Researcher: The site on this target, a 50S ribosomal protein of the L7Ae family from Thermotogota, mixes greasy side chains and glycines with lysines and other charged residues. How can a small helical binder cover the nonpolar parts while accommodating the charges?

The target sequence: MGFEGYYEIKKDQELAGFLGIAAKTKKIVVGKDHIKSYLKTPKITKKLLILACDISEGQKKDWMHRGSYAGAKILYLCHTPKTLLAKAIGKTEVSAVAIADDRLIDGLVAKLGLS

The starting binder, 74 residues long: SNSDIATLRSLLRQLKEAFESGDEANDPAIAGIAPAIFSVLDRISQSGEDAEPIFRWTDETLREIAEEADEESQ

Modeller: All structures and outcomes here come from computation, not from experiment. Each step is compared with the parent, the best design so far. At the outset, the binder has no reliable placement on the target.

Researcher: What happens with isoleucine in place of Leu62, in the binder's third helix?

Modeller: Leu62 has no dependable contacts to go by. The swap comes out behind in the prediction, and the binding mode stays uncertain, so no contact explains it.

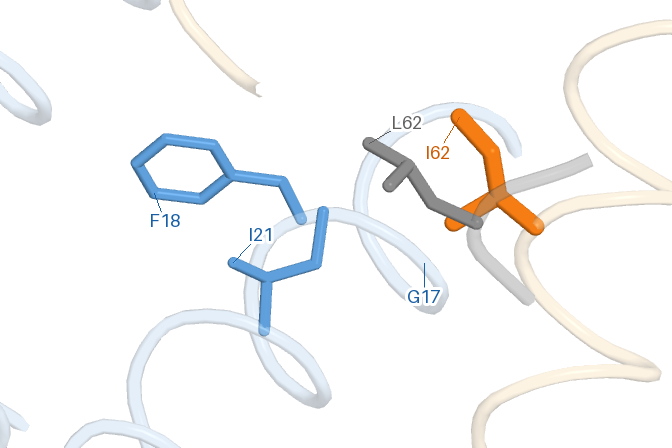
Isoleucine in place of Leu62 with target Gly17, Phe18 and Ile21; in close-ups the old side chain is gray, the new one orange and target residues blue. The close-ups each come from a single predicted structure, whose polar contacts are dashed; the text follows the consensus of the predictions, so the two can differ.

Researcher: And serine in place of Asn26, in the second helix?

Modeller: Asn26 has no known partner either. Predicted affinity is about unchanged, the placement is still unresolved, and the parent stays.

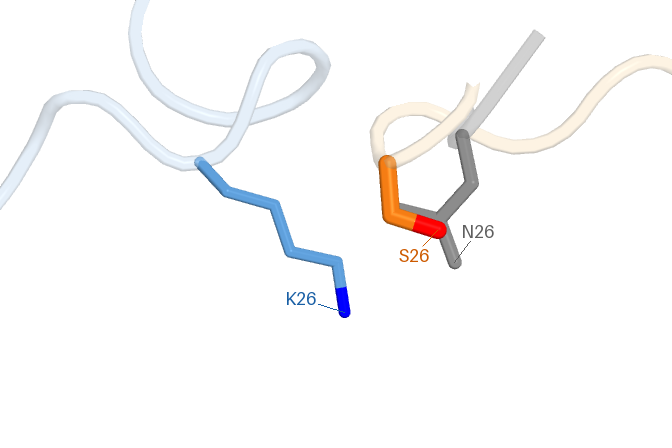
Serine in place of Asn26, with target Lys26.

Researcher: What about alanine in place of Pro35 and valine in place of Ala36 in the second helix, plus glutamate in place of Arg56 and leucine in place of Asp59 in the third?

Modeller: None of the old residues has established contacts. The combination is disfavored by the calculation and yields no trustworthy complex from which to say why.

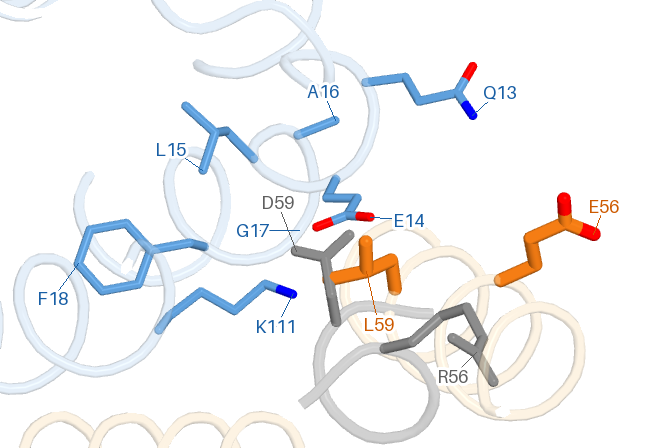
Leucine in place of Asp59 and glutamate in place of Arg56, with target residues including Glu14, Ala16 and Gly17.

Researcher: How about valine in place of Phe38 and valine in place of Ala69?

Modeller: These sit in the second and third helices, with partners unknown. Predicted affinity decreases. The binder remains unplaced, and neither swap can be singled out.

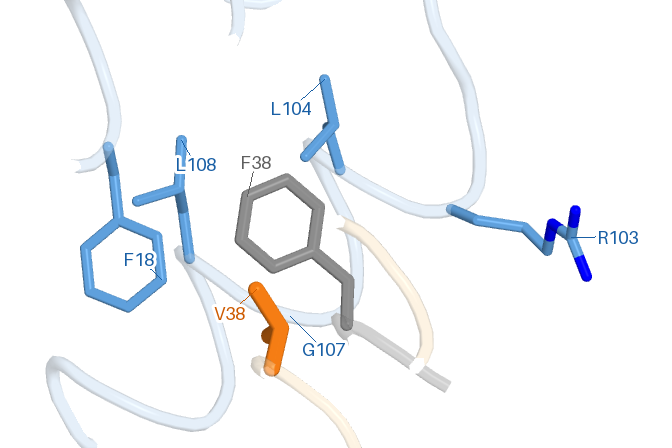
Valine in place of Phe38, with target residues including Phe18, Leu104 and Leu108.

Researcher: What does leucine in place of Ala66 do?

Modeller: Ala66, in the third helix, has no reliable contacts. The modelled interaction gets much stronger, and this becomes the parent. The binder now has a defined position, with Leu66 against the target's Gly20, Ile21 and Lys24. Glycine leaves room on a helix surface, and leucine probably reaches into space that alanine cannot fill.

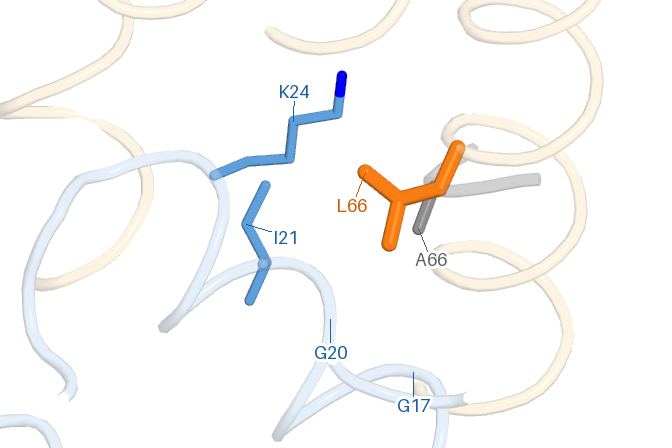
Leucine in place of Ala66, with target Gly17, Gly20, Ile21 and Lys24.

Researcher: On this parent, what about isoleucine in place of Leu62?

Modeller: Leu62 now rests on the target's Gly17, Phe18 and Ile21. The swap is expected to reduce affinity. Ile62 misses Phe18, and although binder Ala34 picks up Ile21, binder Leu41 loses Phe18 and Phe55 loses Ala110 and Lys111. Branching next to the backbone may unsettle the fit across both helices.

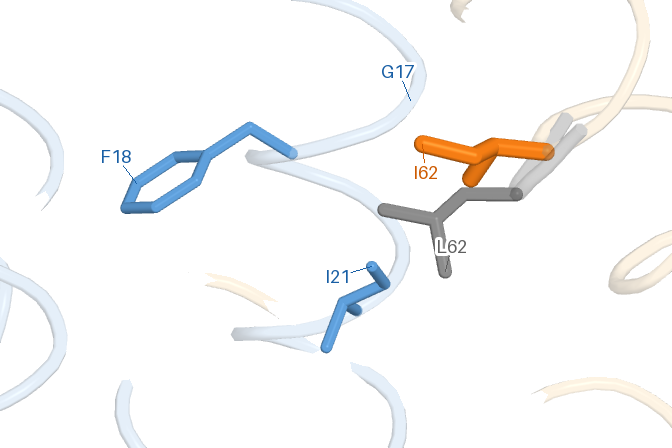
Isoleucine in place of Leu62, with target Gly17, Phe18 and Ile21.

Researcher: What follows from leucine in place of Ala25, serine in place of Asn26, leucine in place of Phe55 and histidine in place of Arg63?

Modeller: Ala25 grazes the target's Lys24 and Lys26, and Asn26 grazes Lys26. In the third helix, Phe55 lies on target Phe18, Ala110 and Lys111, and Arg63 on Ala16 and Gly17. The set comes out far behind in the prediction, with no reliable placement. Disturbing the third helix's packing is a plausible cause, but the swaps cannot be separated.

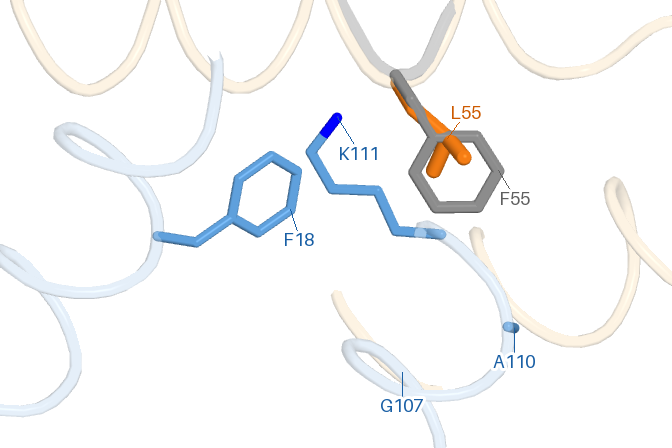
Leucine in place of Phe55, the variant laid onto the earlier design's pose, with target Phe18, Ala110 and Lys111.

Researcher: And methionine in place of Phe38?

Modeller: Phe38 sits among the target's Phe18, Ile21, Leu104, Gly107 and Leu108. Predicted affinity decreases sharply, and the binding mode becomes uncertain. In this parent, a flexible chain apparently cannot stand in for the broad, rigid ring.

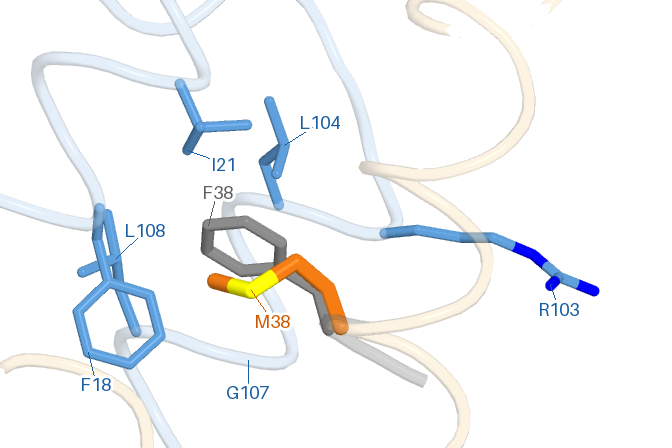
Methionine in place of Phe38, with target residues including Phe18, Ile21, Leu104 and Leu108.

Researcher: What about aspartate in place of Gly32, in the second helix?

Modeller: Gly32 makes no lasting contact with the target. The calculation favors the swap, and it is carried forward. Asp32 forms a salt bridge with the target's Arg103, so the gain likely comes from pairing opposite charges beside the nonpolar patch.

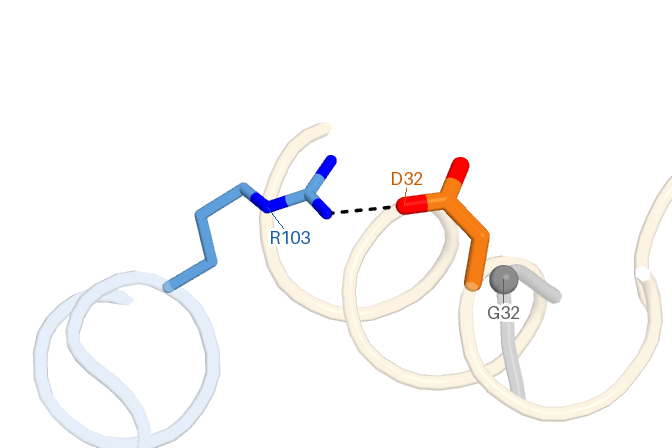
Aspartate in place of Gly32, with target Arg103.

Researcher: With Asp32 present, how does isoleucine in place of Leu62 fare?

Modeller: Leu62 still covers the target's Gly17, Phe18 and Ile21. The modelled interaction gets much weaker, and no dependable complex forms. The two residues are equal in size and similarly greasy, so shape is the likely issue.

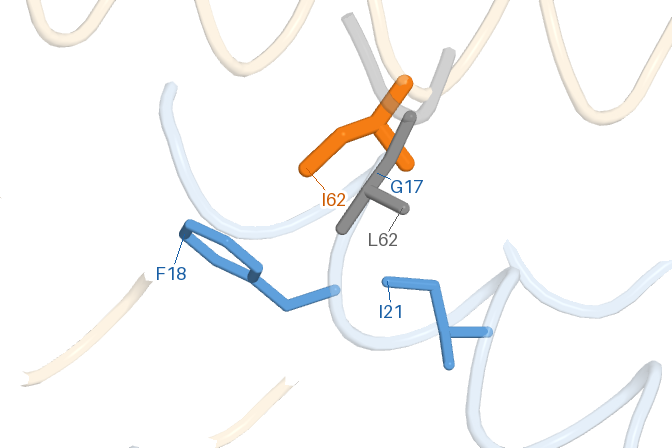
Isoleucine in place of Leu62, with target Gly17, Phe18 and Ile21.

Researcher: And alanine in place of Phe55?

Modeller: The ring lies against the target's Phe18, Ala110 and Lys111. Removing it is strongly disfavored by the calculation and leaves the binder without a clear position. This parent seems to rely on that nonpolar coverage.

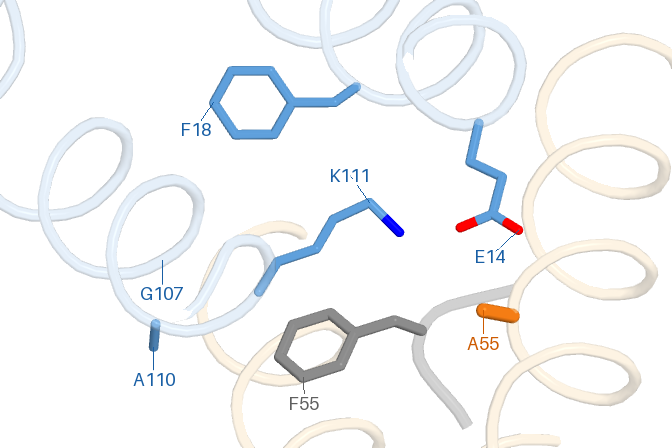
Alanine in place of Phe55, with target residues including Phe18, Ala110 and Lys111.

Researcher: What does leucine in place of Asn26 bring?

Modeller: Asn26 only brushes the target's Lys26. Predicted affinity decreases, and Leu26 holds no steady contact. Since serine was neutral here in the starting design, this fringe position may prefer a polar side chain.

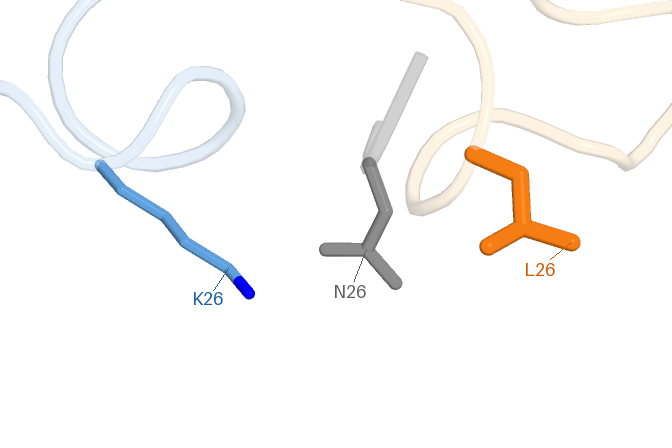
Leucine in place of Asn26, with target Lys26.

Researcher: What about valine in place of Ala31, methionine in place of Phe38, histidine in place of Ser39 and alanine in place of Phe55 together?

Modeller: Ala31 skims the target's Lys27, and Ser39 skims Arg103. Phe38 fills the patch around target Phe18 and Leu104, while Phe55 covers Phe18, Ala110 and Lys111. The combination comes out ahead in the prediction and becomes the parent.

Val31 packs against target Thr25 and Lys27. Met38 keeps Phe18, Leu104, Gly107 and Leu108, trading Ile21 for Lys111. His39 lightly touches Asp106, Gly107 and Ala110, and Ala55 meets Glu14. Binder Ile30 gains Thr25, Ile37 gains Phe18, and Asp42 no longer sits near the like-charged Asp106, though Pro35 loses Asp101 and Arg56 loses Glu14.

Each ring replacement alone was strongly disfavored, so the interface probably repacks in a way that depends on the combination. No single swap can take the credit.

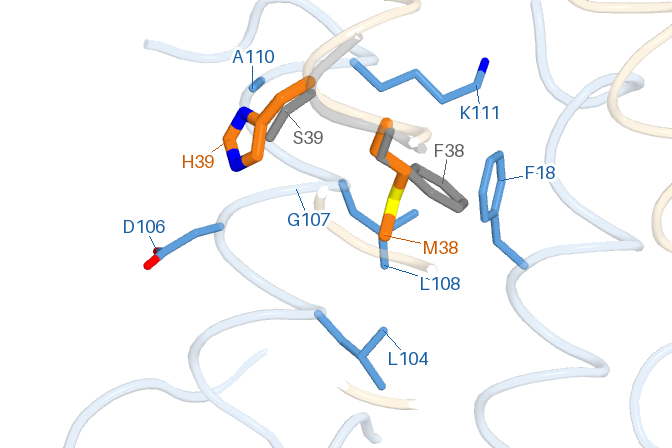
Methionine in place of Phe38 and histidine in place of Ser39, the old binder laid onto the new pose, with target residues including Phe18, Asp106, Gly107 and Lys111.

Researcher: How does leucine in place of Ile37 do?

Modeller: Ile37, in the second helix, leans on the target's Phe18. The swap is expected to reduce affinity. Leu37 still touches Phe18, while binder Glu52 loses its salt bridge with target Lys11. A subtle shift is possible, but the contacts do not clearly explain the result.

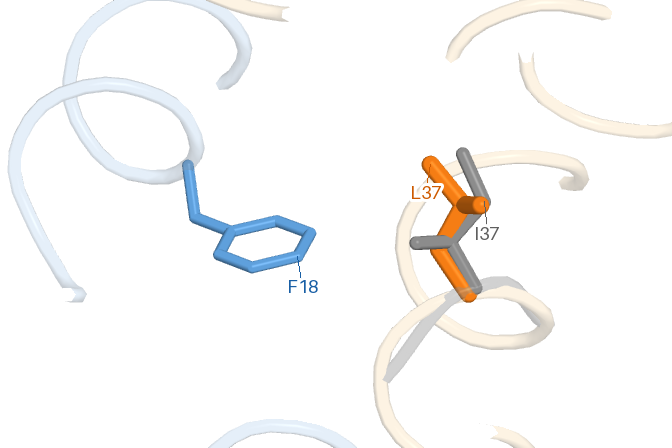
Leucine in place of Ile37, with target Phe18.

Researcher: And glutamine in place of Met38?

Modeller: Met38 nestles among the target's Phe18, Leu104, Gly107, Leu108 and Lys111. The modelled interaction gets far weaker, and the placement turns unreliable. Glutamine has a similar length, but burying its polar amide in this greasy patch is probably costly.

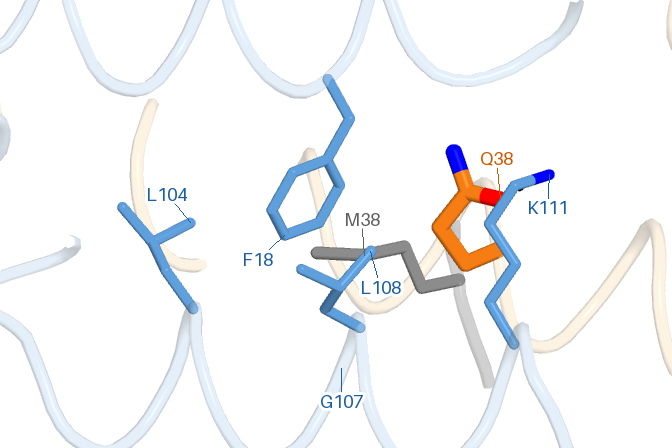
Glutamine in place of Met38, with target residues including Phe18, Leu104 and Leu108.

Researcher: What happens with isoleucine in place of Asp42?

Modeller: Asp42, farther along the second helix, rests on the target's Ala110. Predicted affinity stays about level, so the parent is kept. Ile42 touches Lys111 as well, and target Leu104 passes from binder Met38 to Val31. Extra nonpolar surface at this edge seems to add little.

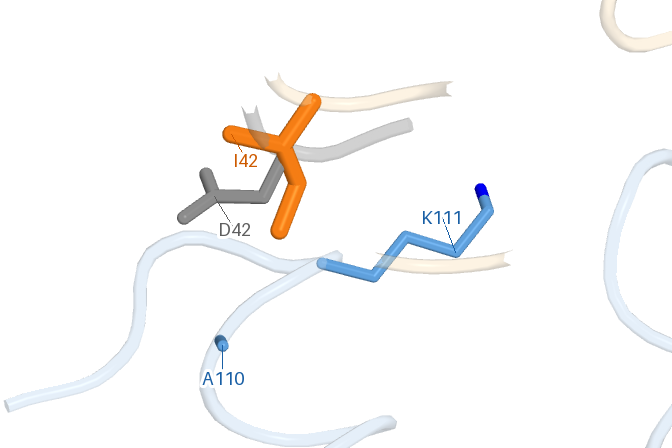
Isoleucine in place of Asp42, with target Ala110 and Lys111.

Researcher: And isoleucine in place of Ala25?

Modeller: Ala25 now sits against the target's Lys26. The variant falls behind in the prediction. Ile25 contacts Lys24 instead, perhaps because the bulkier side chain does not fit where alanine does.

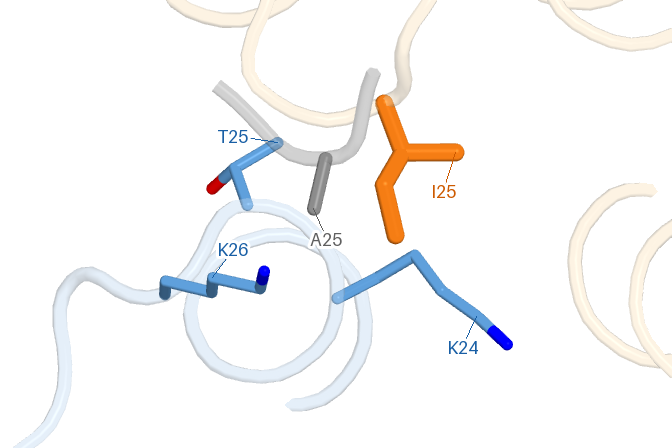
Isoleucine in place of Ala25, with target Lys24, Thr25 and Lys26.

Researcher: What about isoleucine in place of Phe19, serine in place of Ala25, lysine in place of Ile37 and isoleucine in place of Leu66?

Modeller: Phe19, in the first helix, touches the target's Lys24. Ala25 meets Lys26, Ile37 meets Phe18, and Leu66 covers Gly20, Ile21 and Lys24. Predicted affinity decreases steeply, and no binding mode is dependable. A charge beside Phe18 or a reshaped side chain at binder position 66 could be responsible, but neither is isolated.

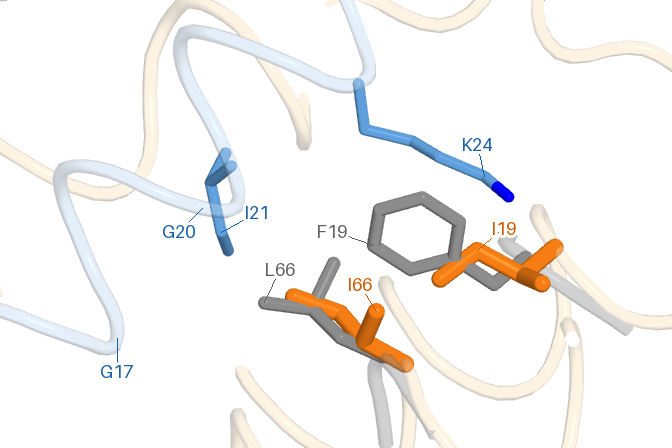
Isoleucine in place of Leu66 and of Phe19, the variant laid onto the earlier design's pose, with target Gly17, Gly20, Ile21 and Lys24.

Researcher: How about alanine in place of Pro35 with lysine in place of Asp42?

Modeller: Pro35 lies on the target's Arg103 and Leu104, and Asp42 on Ala110. The pair is expected to enhance affinity and is kept. Ala35 retains Arg103, Lys42 retains Ala110, and binder Val31 gains Leu104, while Glu52 loses its bridge to target Lys11. Alanine may suit the helix better than proline, and lysine may suit the neighborhood of target Asp106, though it forms no salt bridge. Their separate contributions are unknown.

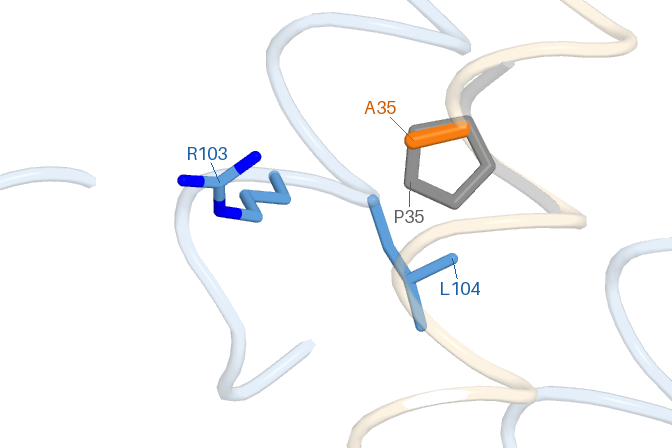
Alanine in place of Pro35, with target Arg103 and Leu104.

Researcher: Where does that leave the binder?

Modeller: That design is the best overall, far ahead of the start in the prediction and with a confidently modelled interface. It carries Val31, Asp32, Ala35, Met38, His39, Lys42, Ala55 and Leu66.

Its sequence: SNSDIATLRSLLRQLKEAFESGDEANDPAIVDIAAAIMHVLKRISQSGEDAEPIARWTDETLREILEEADEESQ

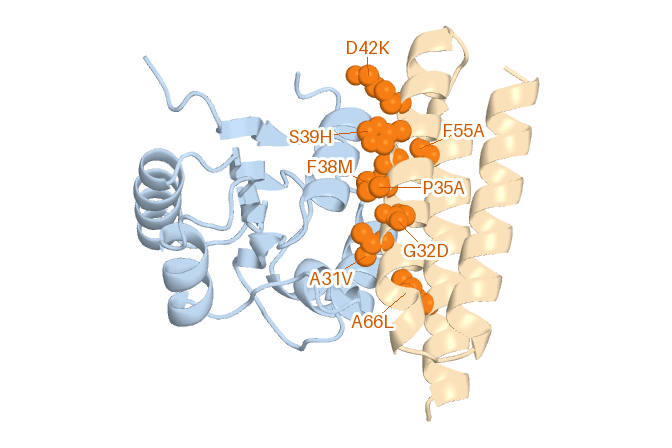
The whole final complex, with the target pale blue, the binder pale orange and side chains that differ from the start as orange spheres.

Researcher: So what does this target want from a binder?

Modeller: The predictions favor a nonpolar core spread over two helices. In the third helix, leucines at binder positions 62 and 66 cover the target's Gly17, Phe18, Gly20 and Ile21. In the second, Ile37, Met38 and Leu41 gather around target Phe18, with Met38 also reaching Leu104 and Leu108, while Val31 meets Thr25 and Leu104.

Around that core, they favor acidic side chains facing the target's positive charges. The binder's Asp32 pairs with Arg103, the only such bridge supported by a single swap, while Glu24 pairs with Lys26 and Asp70 with Lys24. Binder Asp59 also hydrogen-bonds to the backbone of target Ala16 and Gly17.

The calculations argue against isoleucine at binder positions 25 and 62, leucine at 26 and 37, and a polar amide at 38. They also disfavor replacing the phenylalanine at 38 or 55 on its own: methionine and alanine there are favored only as part of a combined change.